A phenylalanine on a helix of the target, a PqqD family protein from Tolumonas, sits amid a hydrophobic patch beside the open edge of a β-strand.

Target sequence: MFLVRNPDVPSTEMKGEHVVMDLVSGKYFSLQGTAGVIWQLLSSPHTEAELVTKLAQQYQLDEANCYHDTHPFLEQLLAKGLIVQRD

Starting minibinder, 71 residues: MSELEKKAEKMMKKIEKLYDSGEAYKYKKGVTVRPSQKKIYEENKDLSGKDLLEFLKSQNGRFAFLVEFEN

That phenylalanine is target F73. The binder's second strand covers it and pairs with the strand edge, while its first helix lies across target M14, V19 and M21. None of these binders has been made or assayed, so structures and outcomes alike are predictions. Each mutant applies swaps to the binder, starting from the best design so far, and is compared with that design.

E16→K + R34→A + K38→E ranks higher than the start and is carried forward. Loop residue 34 gives up a salt bridge to target D69 and contact with T34 and F73, though alanine still touches D69. Binder residue 16 stays against target M14, and 38 has no lasting target contact. The contacts do not explain the gain.

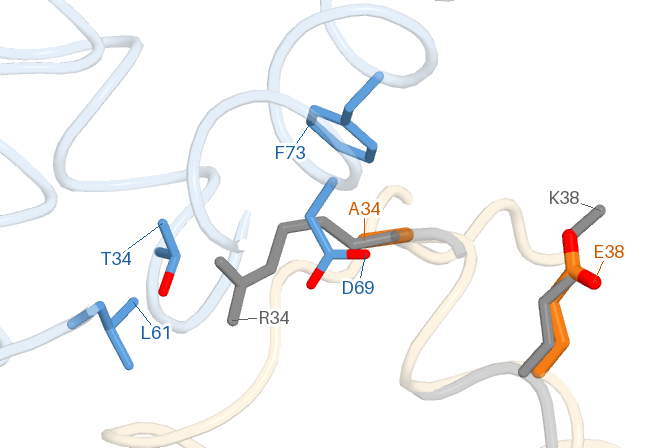
R34→A and K38→E with target T34, D69 and F73; old side chains are gray, new ones orange and target residues blue. Throughout, dashed lines are the polar contacts of just the one model drawn; the text goes by what most predictions agree on, which may be fewer bonds.

With Y19→R + E68→D, predicted affinity falls sharply, and the binder cannot be placed reliably. The first-helix tyrosine normally lies against target M14, K15 and V19 and hydrogen-bonds to E17, while the strand glutamate bridges target K27 and K80. Losing the ring, shortening the acid, or both could be responsible.

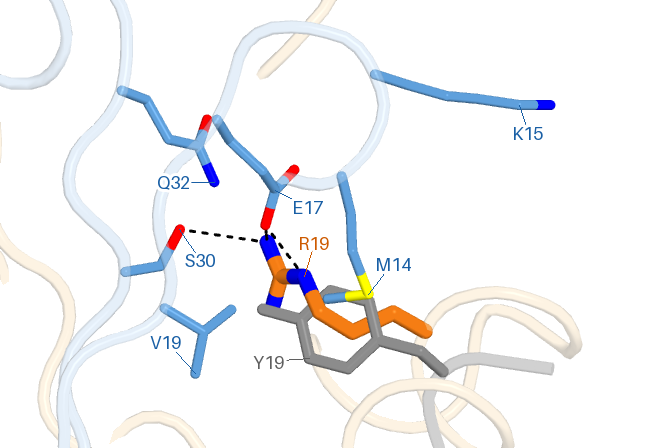
Y19→R with target M14, K15, E17 and V19.

M11→L + S36→A is expected to be a weaker binder. In the first helix, leucine keeps target M21 and Y28 but misses G26 and K27. In the third, alanine loses serine's hydrogen bonds to target D69, so reach and polarity may both matter.

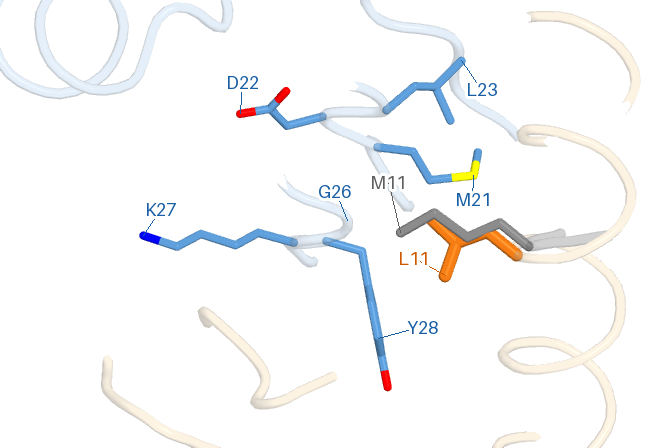
M11→L with target M21, G26, K27 and Y28.

The mutant K7→E + A8→D + L56→T ranks lower. Binder residue 7 loses its hydrogen bond to the backbone of target L23, and the new aspartate puts a charge against that leucine, probably a poor match. Threonine only grazes target Q32, and binder M11 loses several contacts.

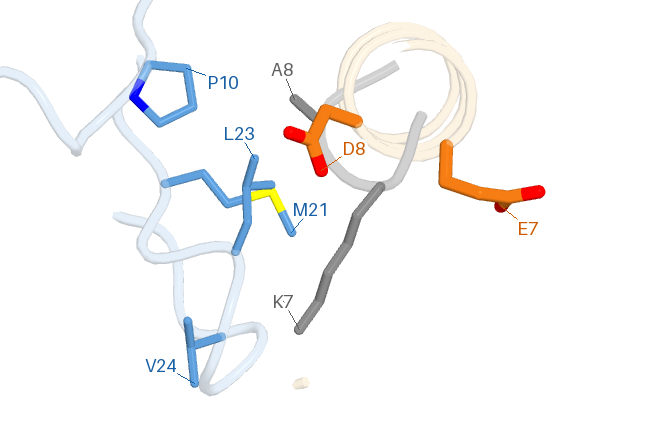
K7→E and A8→D with target P10, M21, L23 and V24.

Y25→K + A34→R ranks far lower and yields no dependable model of the complex. Lysine removes a second-helix tyrosine that hydrogen-bonds to target E17, S30 and Q32. The starting binder accommodates arginine at 34, so the missing tyrosine is the likelier cause.

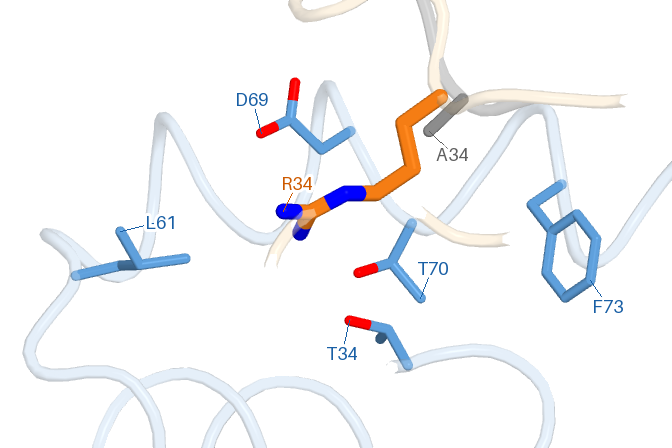
A34→R with target T34, D69 and F73.

For R62→Y + A64→M, predicted affinity rises, and both swaps are kept. Where the loop arginine only brushes target T34, tyrosine rests against T34, Y59 and L61 and hydrogen-bonds to D69. On the strand, methionine trades target A35 for I38, D69 and T70 while keeping T34 and F73. Together they appear to fill unused space along the target's helices.

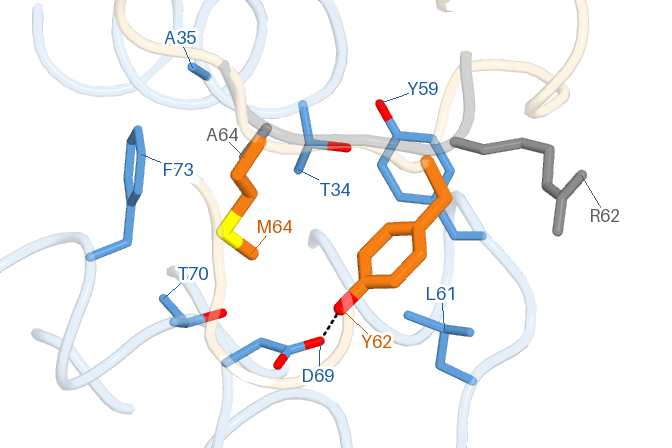
R62→Y and A64→M with target T34, Y59, L61, D69 and F73.

After Y19→I + M64→T, the modelled interaction gets weaker. Isoleucine keeps hydrophobic contact with target M14 and V19 but cannot hydrogen-bond to E17. Threonine is too short to reach target I38, D69 and T70, presumably reopening the space methionine fills.

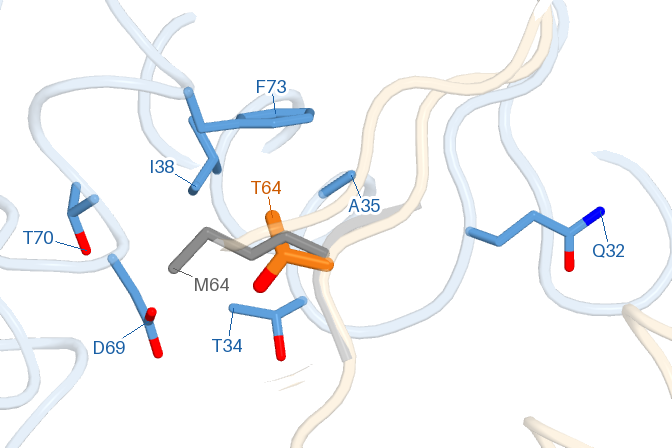
M64→T with target T34, I38, T70 and F73.

Y19→F + P35→N ranks lower. Phenylalanine keeps a ring on the target's sheet but lacks the hydroxyl for target E17, again suggesting that this bond is useful. In the third helix, asparagine replaces proline's nonpolar contact with target D69 by a backbone hydrogen bond, and may share the blame.

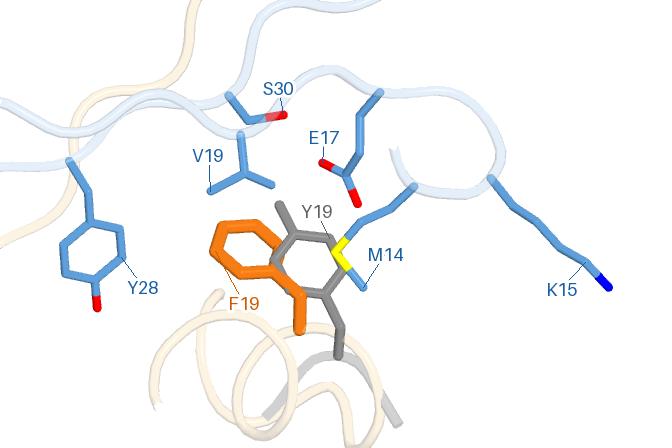
Y19→F with target M14, E17, V19 and Y28.

With K28→A + F63→S, predicted affinity increases greatly, and the pair joins the best design so far. Binder residue 28 makes no persistent target contact, and 63 keeps the same backbone hydrogen bonds to target T34. Binder L66 gains target L82, which hardly explains so large a change. Both swaps lie in loops, where smaller side chains may favor the bound shape.

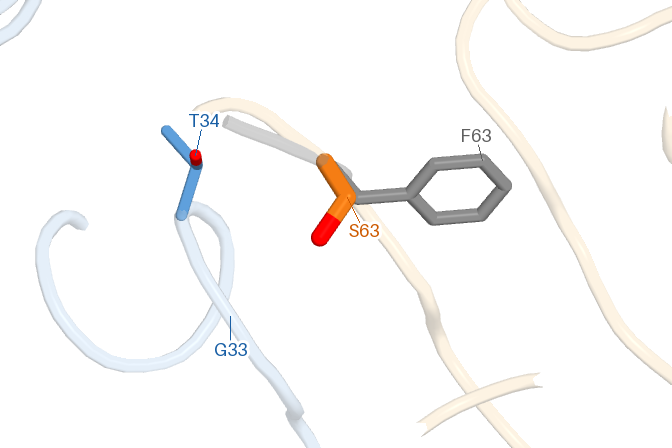
F63→S with target G33 and T34.

S63→L + V67→F is expected to be a much weaker binder. Backbone bonds to target T34 and S30 survive, and the new ring on the strand meets Q32. However, binder L56 leaves target Q32 and binder L66 leaves target L77, so the added bulk may disturb neighboring contacts.

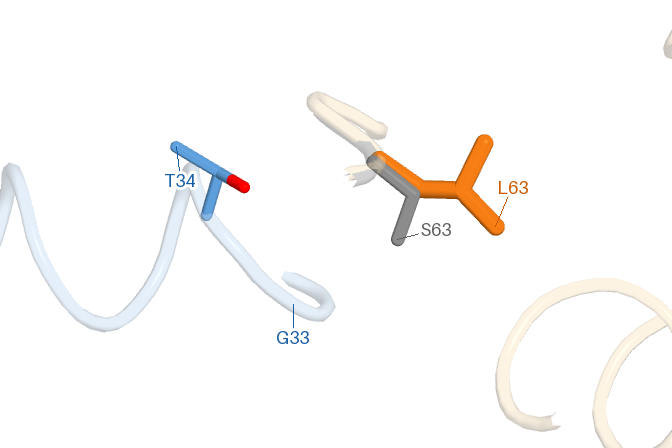
S63→L with target G33 and T34.

For K29→Y + F65→S + V67→M, predicted affinity decreases steeply. Tyrosine in the first strand turns a like-charge approach to target K27 into a hydrogen bond, which looks helpful. But serine keeps only the backbone pairing with target Q32, methionine moves against that glutamine, and binder Y25 and L56 lose hold of it. This rearrangement may outweigh any benefit.

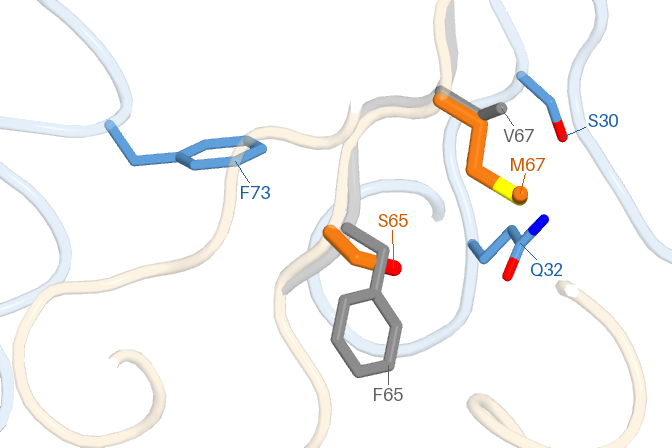
F65→S and V67→M with target S30, Q32 and F73.

T32→Y + L66→E ranks far lower. The new tyrosine stays on target F73 and Q76 and adds a hydrogen bond. The strand leucine normally nestles among target F29, L31, F73, L77 and L82, whereas glutamate abandons most of them for salt bridges to K27 and K80. Those charge pairs seem a poor substitute for buried hydrophobic surface.

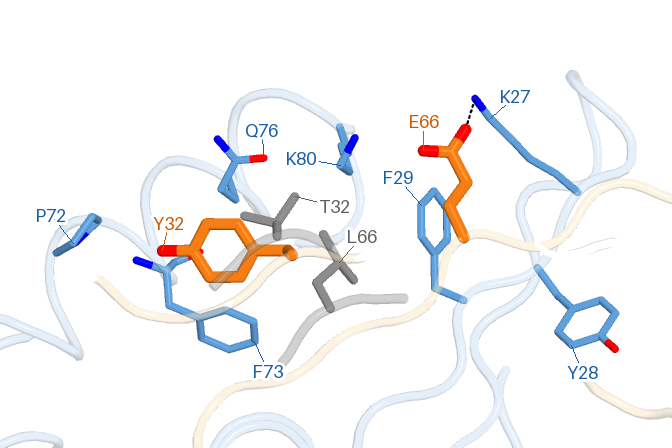
T32→Y and L66→E with target K27, F29, F73 and K80, the old binder overlaid on the new pose.

With S36→E + L66→E + F69→V, the modelled interaction gets much weaker, and the binder shifts. Glutamate 66 again trades the hydrophobic patch for the target's lysines, while glutamate 36 sets a negative charge beside target D69 in place of hydrogen bonds. Valine loses target F29 and S30, and its backbone pairs with G26 instead of Y28. Each change could contribute.

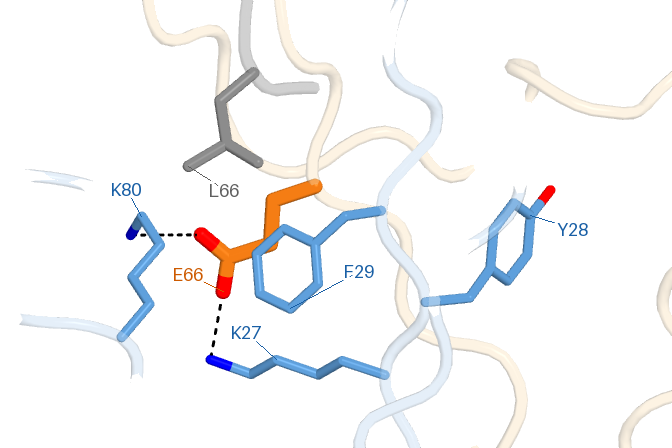
L66→E with target K27, F29 and K80, the old binder overlaid on the new pose.

Y25→D + K29→E + Y62→F ranks far lower. Glutamate gains a salt bridge to target K27, but aspartate loses the tyrosine's hydrogen bonds to target E17 and Q32. Phenylalanine keeps the ring contacts at binder position 62 without the bond to target D69. The lost tyrosine interactions plausibly count for more than the new bridge.

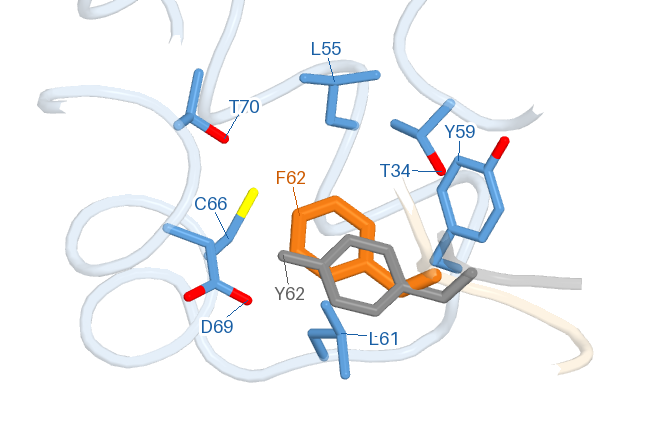
Y62→F with target T34, Y59, L61, C66 and D69.

After S63→L + V67→P, predicted affinity falls a long way. Backbone bonds to target T34 and S30 disappear, and binder Y25 releases target E17 and Q32. Proline has no amide hydrogen to donate, so it probably breaks the strand pairing.

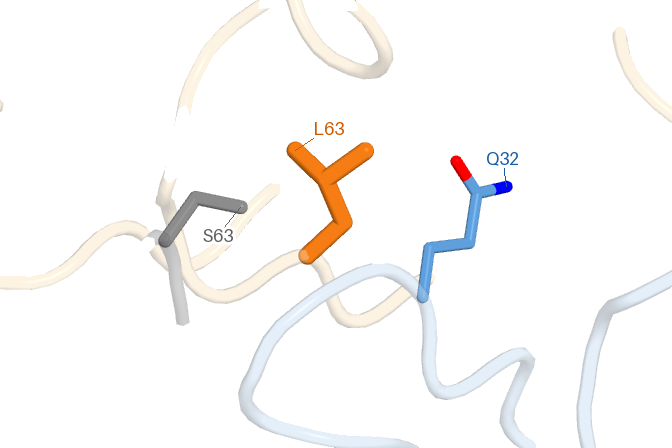
S63→L with target Q32, the old binder overlaid on the new pose.

A34→I + K57→Y is expected to be a far weaker binder. Isoleucine adds contact with target F73 and the fourth-helix tyrosine reaches target G33, while binder L66 slips off target L82. Crowding is possible, but the contacts leave the size of the drop unexplained.

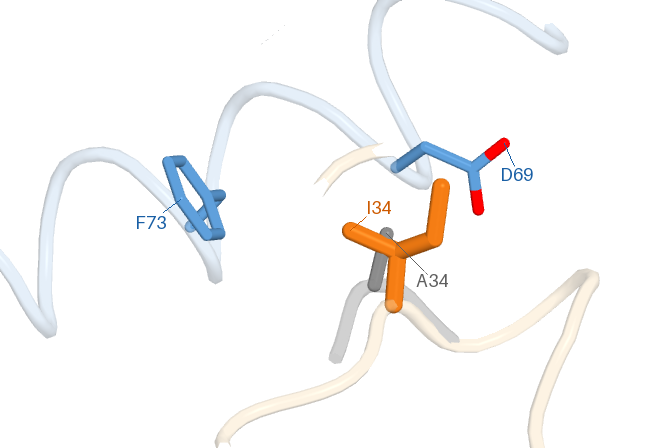
A34→I with target D69 and F73.

Under Y62→R + M64→A, which restores the starting residues there, the modelled interaction gets much weaker. Arginine loses target Y59, L61 and D69, and alanine falls short of I38 and T70. This supports the value of the pair without separating their contributions.

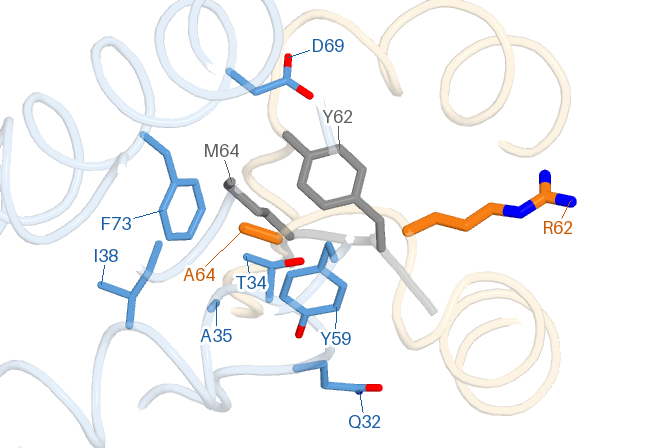
Y62→R and M64→A with target T34, I38, Y59, D69 and F73.

With A34→H + L53→Y, predicted affinity decreases. Histidine touches target D69 just as alanine does, and the fourth-helix tyrosine merely skims target E17. Binder L56 and L66 lose target Q32 and L82 respectively, hinting that the larger residues unsettle the fit.

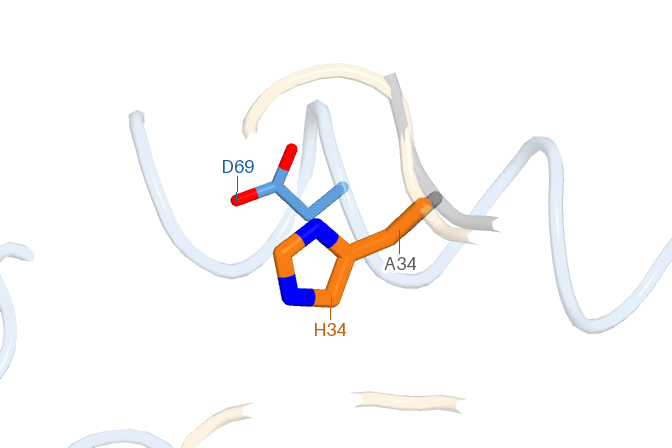
A34→H with target D69.

Y62→R + S63→F ranks far lower. The loop still holds target T34 through its backbone, but the tyrosine's contacts vanish and the side chain of binder F65 leaves target Q32. Binder M64 remains, so it apparently cannot compensate for these loop changes.

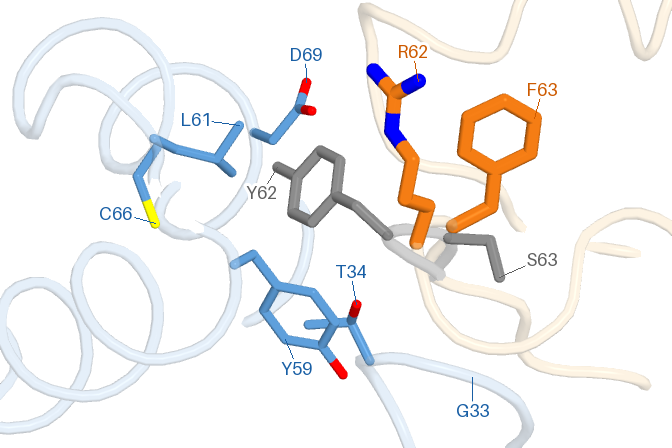
Y62→R and S63→F with target T34, Y59, L61 and D69.

The best design overall carries E16→K + K28→A + R34→A + K38→E + R62→Y + F63→S + A64→M. It ranks far higher than the start, and its interface is predicted with confidence.

Final sequence: MSELEKKAEKMMKKIKKLYDSGEAYKYAKGVTVAPSQEKIYEENKDLSGKDLLEFLKSQNGYSMFLVEFEN

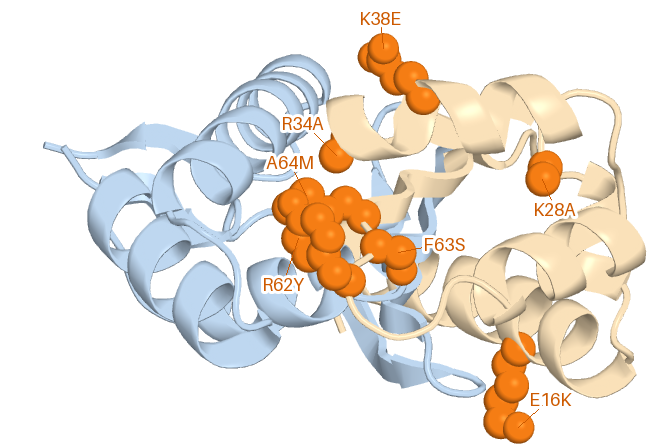
The final complex, with the target pale blue, the binder pale orange and side chains that differ from the start as orange spheres.

Against this target, the predictions favor a binder whose backbone at 63, 65, 67 and 69 pairs with target T34, Q32, S30 and Y28. Along that segment they favor leucine at 66 in the hydrophobic patch around target F73, a long nonpolar side chain at 64, and tyrosine at 62 offering both a ring and a hydroxyl. Binder tyrosines 19 and 25 suit target E17, binder S36 suits target D69, and small residues fare best at binder positions 34 and 63.

The predictions disfavor proline in the paired strand, charge at binder position 66, extra bulk near target Q32, and salt bridges gained at the cost of hydrophobic or tyrosine contacts. Every mutant combines swaps, so these preferences for single positions remain inferences.